Side-chain replacements in a minibinder for an Lrp/AsnC family regulator

The target is an Lrp/AsnC family transcriptional regulator from Chitinophagaceae, possibly a single domain of it.

Target sequence: MSKNLLSKDIDNISLSILHELCYNARTSAAEIGRRVGLTAPAVGERIKKLEDLGYVKGYTALLDLDKLGLKIQAFVSFKCHHKAKDINKIIGGFPEITEWHTITGNSSMLLKITTNTREQLAKIIMQLEEYGDTNTSLILQSNTEINLLKIDSLK

Starting binder sequence: NEQVGFQVDLARAMVEYPGTAPEIKRLAREFLRQYRASGGKDPALVNAQFNDFMRRVNAYRRANQ

A model of the two together, with the target as the first chain:
């Protein structure tokens, strides 16, 4: 007699709704409802609950950055020589840093930086180098549909 | 090669920035000289030379904190 405590707040219908949102968050509650066997109001209530419980942290758009003139993306390993409090202030000074993680290993952070040109990226890296050591890897290609498979594996 | 292009652009930015320490400018000019001498034909060599250049920059900064 065992309980699955990891699934107490989430049933299979809610997981199916999460799958639909990961595939296309603009799919209507009515269309999701047809797929999972609920009315549109019931889907809406379930989505609101998933948001309130923190399973859905937000929504965003996937943009074609190249078409917007943002042709350069890079991952940057950053080993800051300053205290952790100073790191957040330093990172906050660079709007081109669109993503960051604290990581294990030889570097303390991994940054994702997006710019128009390599020259702009080089200037940002030069500024970061005042605060610590960097190692830059340009992103040449990315896959944009990774998360759908992970939701299915939870069922 | 986009990575080599970035590495050259960073070295040039260090040389061109008025606030860059003279020793760092010297190291950047040395890397750029190495790059020109090889014609940029071997990206693995350029990457190794760039990493050595940056190690020396970092060592200089630590010694002069």
């Amino acid at each position: 007699m065992s309980k699955n405590l990891l699934s107490k707040d989430i049933d299979n219908i809610s997981l199916s709704i999460l799958h639909e949102l990961c595939y296309n968050a603009r799919t209507s509650a009515a269309e999701i409802g047809r797929r999972v066997g609920l009315t549109a109001p019931a889907v809406g209530e379930r989505i609101k609950k998933l948001e309130d419980l923190g399973y859905v942290k937000g929504y965003t758009a996937l943009l074609d950055l190249d078409k917007l003139g943002l042709k350069i993306q890079a991952f940057v390993s950053f080993k800051c020589h300053h205290k952790a409090k100073d790191i957040n202030k330093i990172i906050g000074g660079f709007p081109e840093i669109t993503e960051w993680h604290t990581i294990t290993g030889n570097s303390s952070m991994l940054l994702k930086i997006t710019t128009n040109t390599r020259e702009q990226l080089a200037k940002i890296i030069m500024q970061l180098e005042e605060y610590g050591d960097t190692n830059t890897s340009l992103i040449l290609q990315s896959n944009t549909e990774i998360n759908l498979l992970k939701i299915d594996s939870l069922k | 090669n986009e990575q080599v292009g970035f590495q050259v652009d960073l070295a040039r930015a260090m040389v061109e920035y008025p606030g860059t320490a003279p020793e760092i400018k010297r190291l950047a000019r040395e890397f750029l000289r190495q790059y020109r001498a090889s014609g940029g034909k071997d990206p693995a060599l350029v990457n190794a030379q760039f990493n050595d250049f940056m190690r020396r920059v970092n060592a200089y900064r630590r010694a002069n904190q």

All structures and effects on binding described here are a prediction model's presumably reasonable guesses, and none has been measured.

The first trial makes the replacement Glu16Arg in the binder's first helix. The starting design has no reliable placement on the target, so Glu16 has no known partner. Reversing its charge is predicted to be harmless but brings no gain. The placement remains uncertain, and the starting design stays the best design so far.

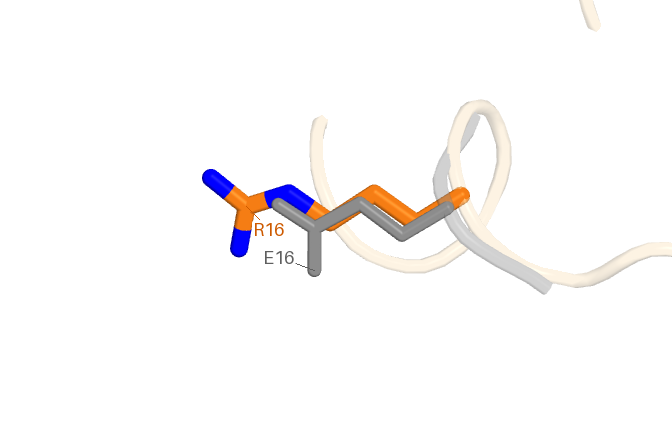
Glu16Arg has no target residue close enough to be drawn; in the close-ups the old side chain is gray, the new one orange and the target's residues blue. Throughout, dashed lines are the polar contacts of just the one model drawn; only those that persist from model to model count as bonds in the text.

Trial 2 combines Leu10Tyr in the first helix with Met54Tyr in the third, again at positions with no assignable contacts. The design ranks worse, and both replacements are dropped. It still has no settled position. Two flexible nonpolar side chains have become broad rings, but the cost cannot be traced to either one.

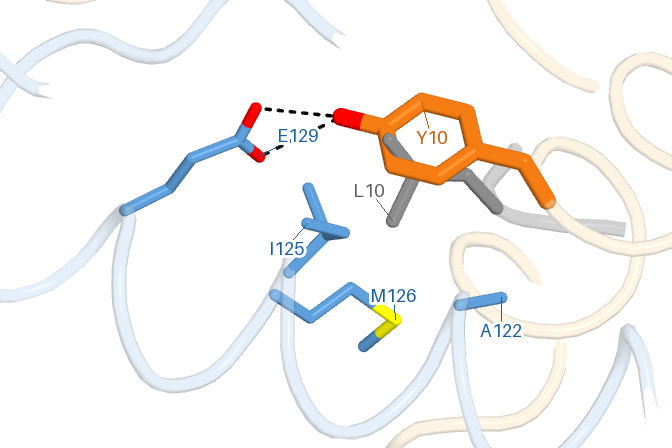
Leu10Tyr is shown with the target's Ala122, Ile125, Met126 and Glu129.

In trial 3, Leu10Ile changes the same unplaced leucine by itself. Predicted affinity decreases, so leucine stays. No dependable contacts emerge to explain this, although isoleucine branches closer to the backbone and suits a helix less well, which may matter even at equal size.

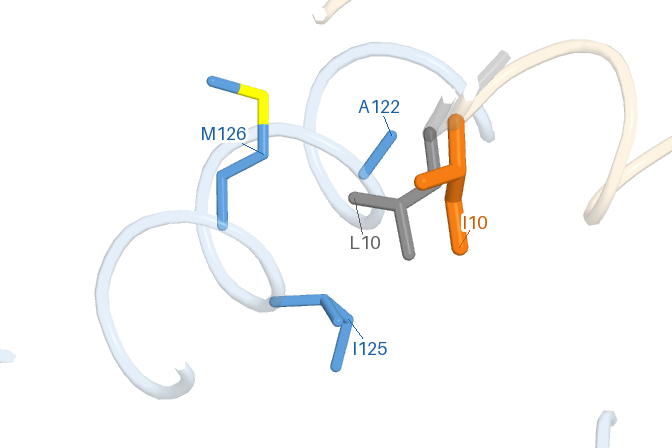
Leu10Ile is shown with the target's Ala122, Ile125 and Met126.

Trial 4 tests Asp9Trp, exchanging a small acid of the first helix, with no established partner, for the largest aromatic side chain. The replacement is expected to hurt and is discarded. The binder remains unplaced, leaving it unclear whether the lost charge or the added bulk is responsible.

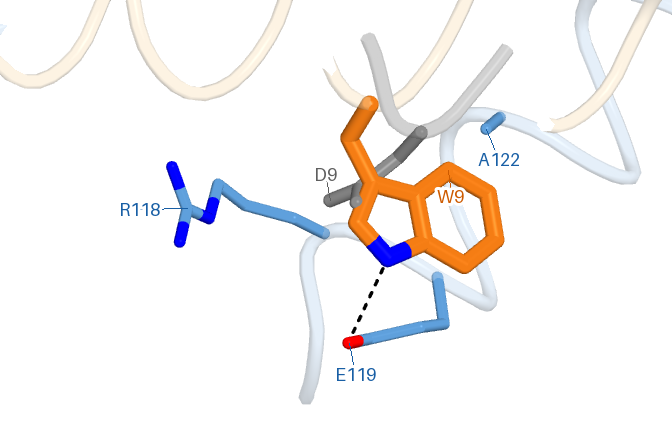
Asp9Trp is shown with the target's Arg118, Glu119 and Ala122.

Ala13Ser, in trial 5, adds a hydroxyl to a small residue of the first helix whose contacts are likewise unknown. The design ranks about the same, and alanine is retained. The extra polar group does not settle the binder on the target.

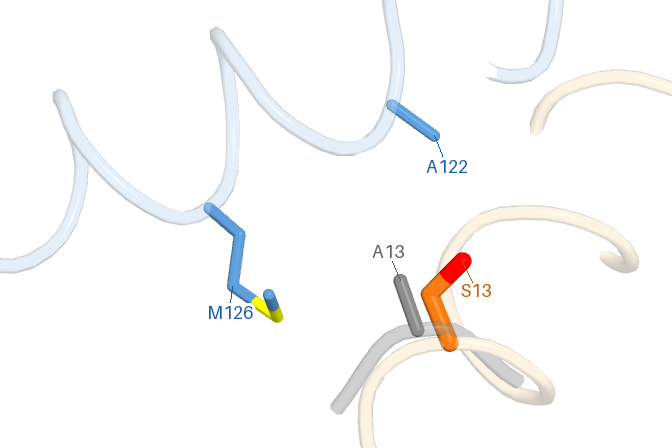
Ala13Ser is shown with the target's Ala122 and Met126.

Trial 6 moves to the third helix with Asn58Tyr, where the asparagine has no defined partner. Predicted affinity is essentially unchanged. The aromatic ring yields no trustworthy arrangement of the two chains and is not kept.

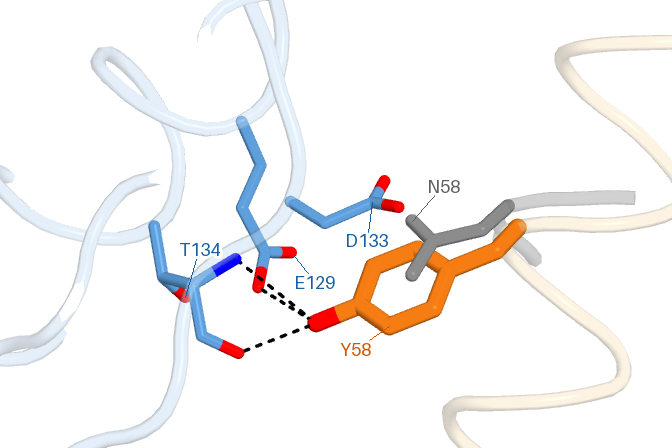
Asn58Tyr is shown with the target's Glu129, Asp133 and Thr134.

In trial 7, Gln3Arg puts a positive charge near the start of the first helix, in place of a neutral amide with no assigned contacts. This is predicted to be harmful and is set aside. The binding geometry is still too uncertain to supply a reason.

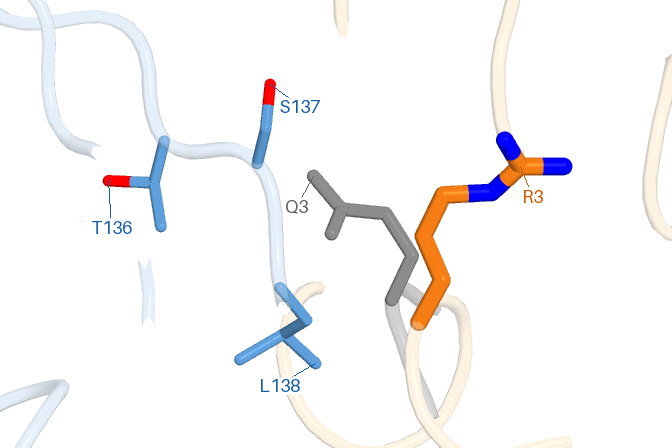
Gln3Arg is shown with the target's Thr136, Ser137 and Leu138.

Trial 8 replaces the same glutamine with a nonpolar residue, Gln3Leu. The design ranks worse and again lacks a reliable placement, so Gln3 stays. Since both a charged and a nonpolar substitute fare poorly, the amide, which can donate and accept hydrogen bonds, may be useful here.

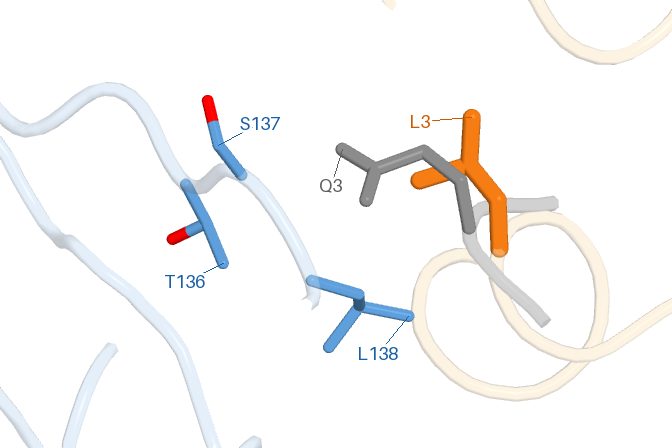
Gln3Leu is shown with the target's Thr136, Ser137 and Leu138.

Trial 9 pairs Tyr17Ile, in the loop after the first helix, with Asn58Ser. Neither original residue has a known contact. Together the replacements are predicted to be harmless, though no more than that, and the binder's position stays unresolved. Neither is carried forward.

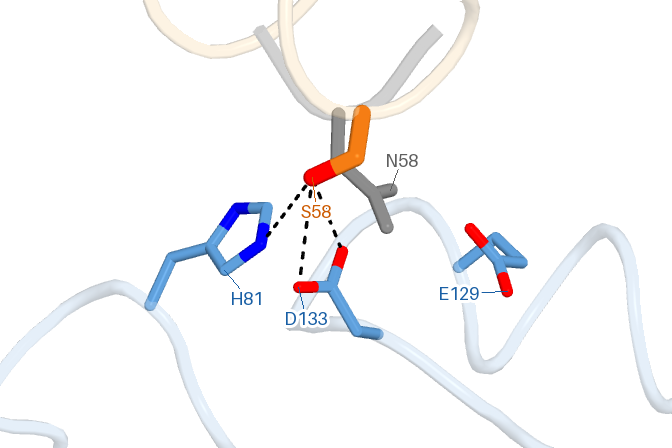
Asn58Ser is shown with the target's His81, Glu129 and Asp133.

Trial 10 combines Gly5Leu in the first helix with Tyr17Asn in the loop, both at positions without established partners. Predicted affinity increases, and this becomes the best design so far. The binder now has a credible placement, with Leu5 against the target's Arg118 and Asn17 against its Met126. Replacing glycine may steady the helix while adding surface for contact, and asparagine may fit the loop better than a large ring does. Because the two replacements arrive together, neither can claim the gain alone.

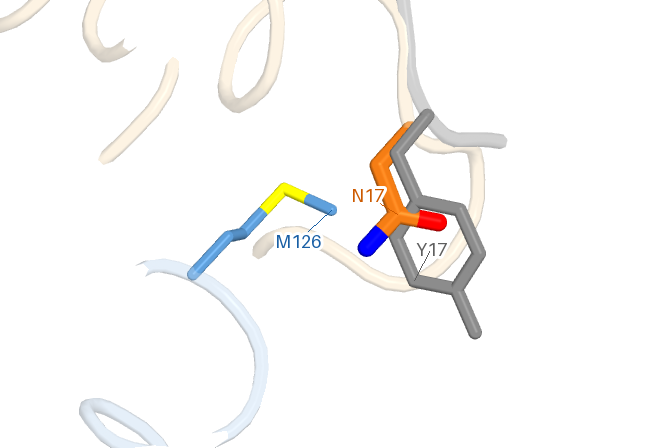
Tyr17Asn is shown with the target's Met126.

In trial 11, Gln65Asp changes the binder's terminal residue, which has no lasting contact with the target. The ranking hardly moves, and glutamine is kept. Aspartate finds no steady partner either, as is plausible for a loose chain end.

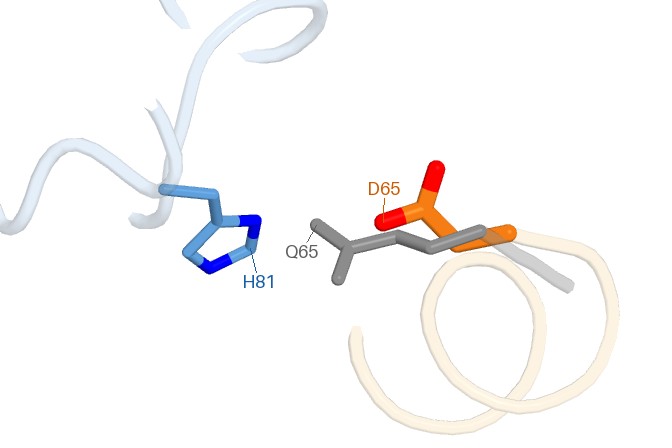
Gln65Asp is shown with the target's His81.

Trial 12 tests Ala13Val, at a position where the alanine now just grazes the target's Met126. The replacement is expected to help and joins the best design so far. Val13 rests against Ala122, Lys123 and Met126 on the target helix. Its added methyl groups probably fill space that alanine leaves open; serine, tried before the binder had a settled position, offered no such nonpolar bulk. Nearby, an unfavorable approach to the target's Glu119 shifts from the binder's Asp9 to its Glu16.

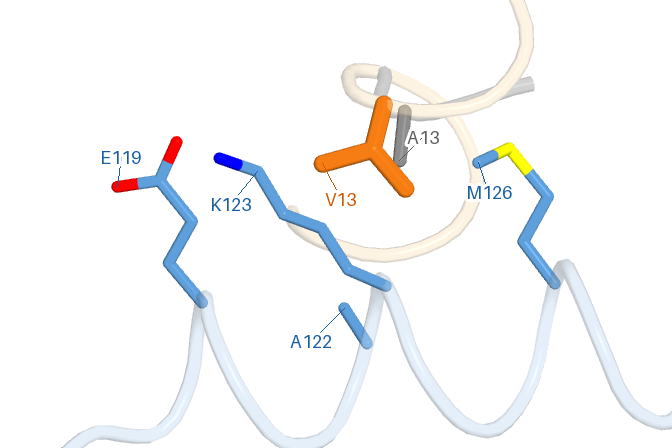
Ala13Val is shown with the target's Glu119, Ala122, Lys123 and Met126.

Met54Asn, in trial 13, shortens a side chain of the third helix that lies against the target's Glu129. Predicted affinity decreases, and methionine stays. Asn54 forms a hydrogen bond to the backbone of the target's Thr134 but gives up the contact with Glu129. A polar group must shed water to make such a bond, so the net gain is probably too small to repay the lost packing.

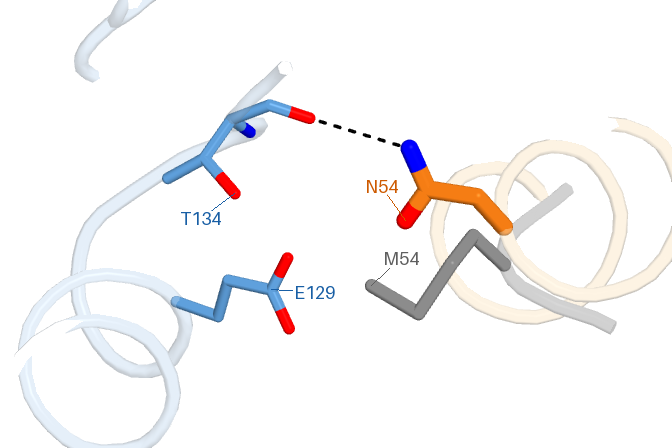
Met54Asn is shown with the target's Glu129 and Thr134.

Trial 14 makes the replacement Asn58Arg, where the asparagine leans on the target's Asp133. The design ranks far better and becomes the best design so far. Arg58 keeps that contact, forms salt bridges with the target's Glu129 and Asp133, and hydrogen-bonds to the backbone of Thr134. Its reach and its hydrogen-bond donors appear well matched to this acidic patch, enough to outweigh the loss of a bond between the binder's Gln3 and the backbone of the target's Leu138. Tyrosine and serine brought no gain here, though both were tested in designs with no settled position.

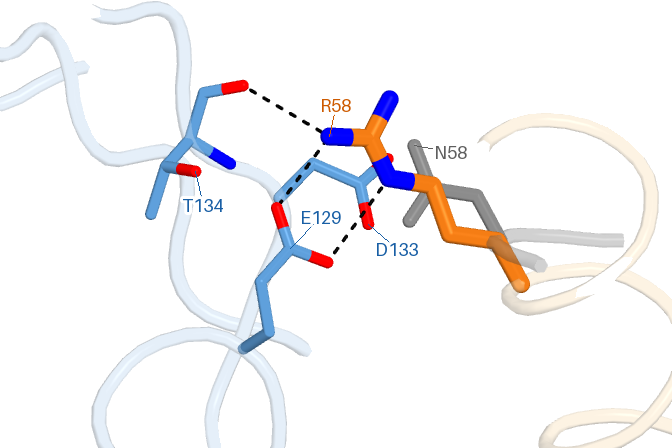
Asn58Arg is shown with the target's Glu129, Asp133 and Thr134.

In trial 15, Leu5Glu puts an acid where leucine lies along the target's Arg118. Predicted affinity stays about level, and leucine is retained. Glu5 preserves the packing and adds a salt bridge to Arg118, but the binder's Glu2 loses its own bridge to that arginine. One acid seems simply to take over from the other.

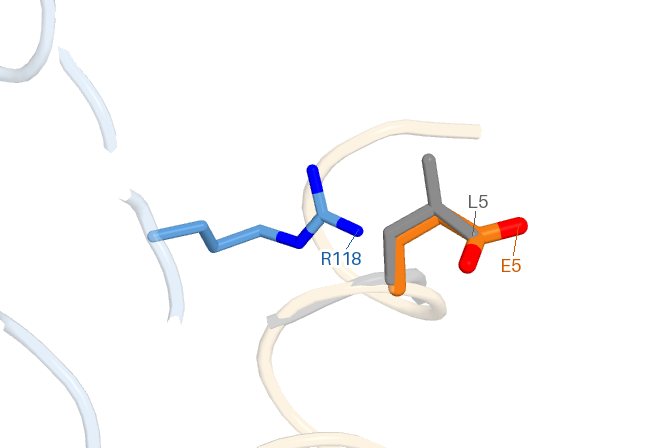
Leu5Glu is shown with the target's Arg118.

Trial 16 combines Arg12Tyr with Arg61Ile. The binder's Arg12, in the first helix, only brushes the target's Glu119. Its Arg61, in the third, lies against the target's Glu129 and Glu130 and engages Glu129 through both a salt bridge and a hydrogen bond to the backbone. The pair is predicted to be very harmful and is rejected. The binder no longer has a reliable placement at all. Loss of Arg61 is the likelier cause, since isoleucine can make neither polar interaction, but the replacements are not tested separately.

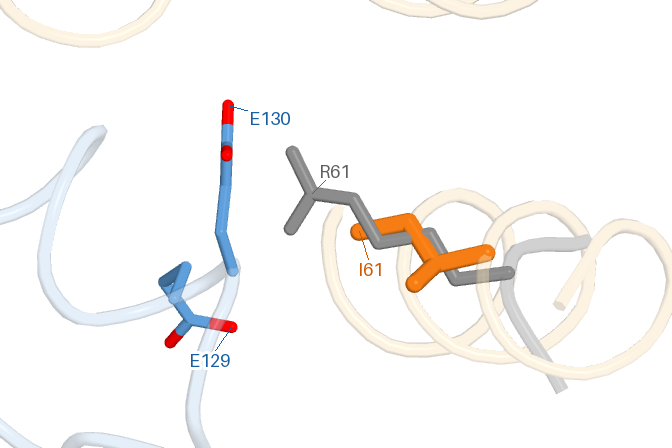
Arg61Ile is shown with the target's Glu129 and Glu130.

Trial 17 pairs Leu10Ala with Gln65Met. Leu10 sits against the target's Ala122, Ile125 and Met126, while Gln65 has no steady partner. Predicted affinity decreases sharply, and neither replacement is kept. Ala10 reaches only Met126, and Met65 stays unengaged. The binder's Val13 also loses Ala122 and Met126, and its Asn17 loses Met126, although its Met54 gains a contact there. Shrinking Leu10 probably unseats this stretch of the first helix. That reading agrees with the earlier setbacks for isoleucine and tyrosine, though a contribution from Met65 cannot be excluded.

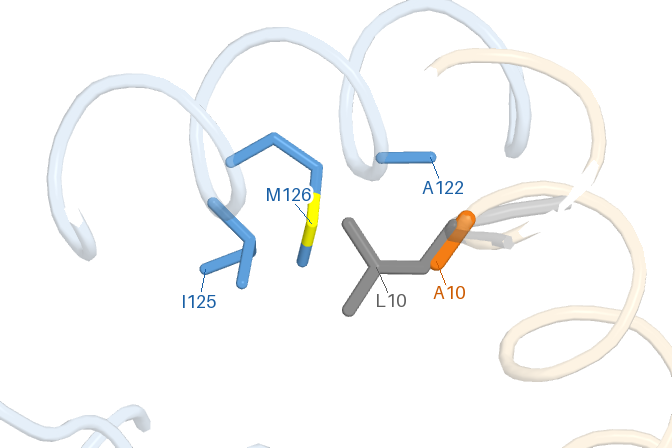
Leu10Ala is shown with the target's Ala122, Ile125 and Met126.

Trial 18 tests Phe6Tyr together with Glu16Arg. Phe6 nestles among the target's Arg118, Leu121, Ala122, Ile125 and Thr136, and Glu16 lies close to the like charge of its Glu119. The combination is expected to hurt and is not carried forward. This is despite a new salt bridge from Arg16 to Glu119 and a hydrogen bond from Tyr6 to Thr136. The ring keeps most of its neighbors, but both it and the binder's Asp9 stop packing against Arg118. The hydroxyl may shift the ring in a largely nonpolar site. Glu16Arg alone was neutral, but in a design with no settled position, so it is not cleared of a share in the loss.

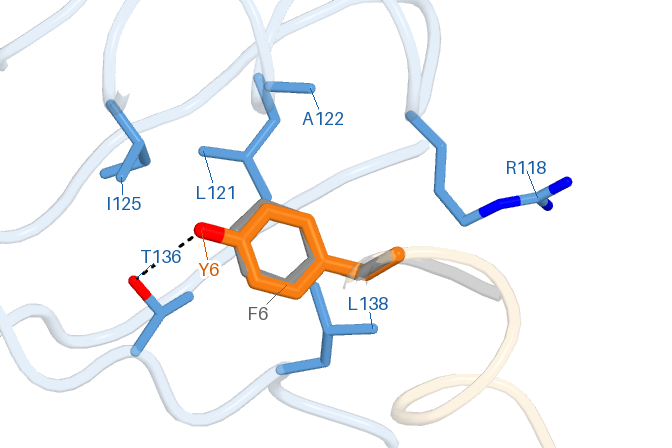
Phe6Tyr is shown with the target's Arg118, Leu121, Ala122, Ile125, Thr136 and Leu138.

Trial 19 combines Met14Tyr with Arg58His. Met14, in the first helix, touches the target's Met126, and Arg58 holds the salt bridges to Glu129 and Asp133 and the bond to the Thr134 backbone. The design ranks about the same, so the best design so far stands. Tyr14 still touches Met126. His58 gives up the bridges and the backbone bond, but it hydrogen-bonds to Glu129 and stays against Asp133, while the binder's Gln3 regains its bond to the Leu138 backbone. Reaching Glu129, as arginine and histidine do and asparagine does not, may matter more than a full charge, although Tyr14 could be masking a loss.

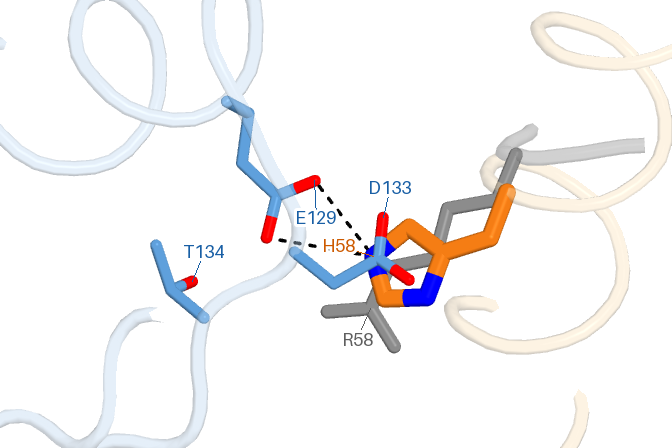
Arg58His is shown with the target's Glu129, Asp133 and Thr134.

The best design overall is the one from trial 14, carrying Gly5Leu, Ala13Val, Tyr17Asn and Asn58Arg. It ranks far better than the starting design, and its interface is predicted with confidence.

Final binder sequence: NEQVLFQVDLARVMVENPGTAPEIKRLAREFLRQYRASGGKDPALVNAQFNDFMRRVRAYRRANQ

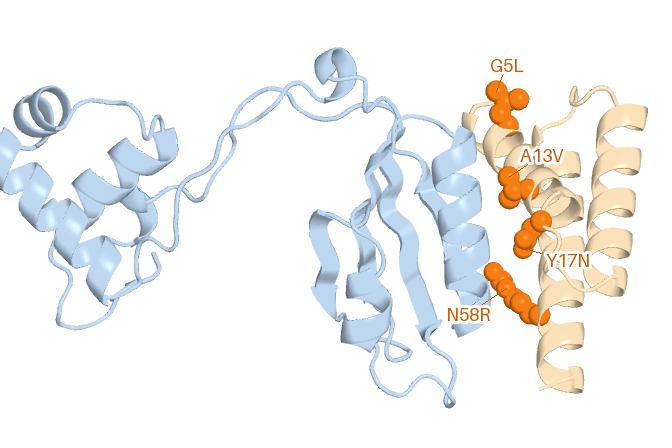
The whole final complex is shown with the target in pale blue, the binder in pale orange and the side chains that differ from the start as orange spheres.

The predictions favor a binder that covers the nonpolar face of the target helix formed by Leu121, Ala122, Ile125 and Met126. Phenylalanine at binder position 6 and leucine at 10 form the center of this contact, and valine at 13 extends it. Met14 and Asn17 lie against the target's Met126, and position 14 appears to tolerate a ring. At the other end, the target's Arg118 meets the binder's acidic Glu2 and Asp9, along with either leucine or glutamate at position 5. Glutamine is the preferred residue among those tried at position 3, where it bonds to the backbone of the target's Thr136.

Against the target's acidic Glu129, Glu130 and Asp133, the predictions favor long hydrogen-bond donors from the binder's third helix: arginine at 61 and arginine, or possibly histidine, at 58, with methionine at 54 packed alongside. They argue against shrinking or reshaping Leu10, putting tryptophan at 9 or shortening Met54 to asparagine, and, on the evidence of paired replacements, against adding a hydroxyl to Phe6 or making position 61 nonpolar. The terminal residue appears to offer little. An extra hydrogen bond or salt bridge is not expected to help when it merely displaces another or costs close packing.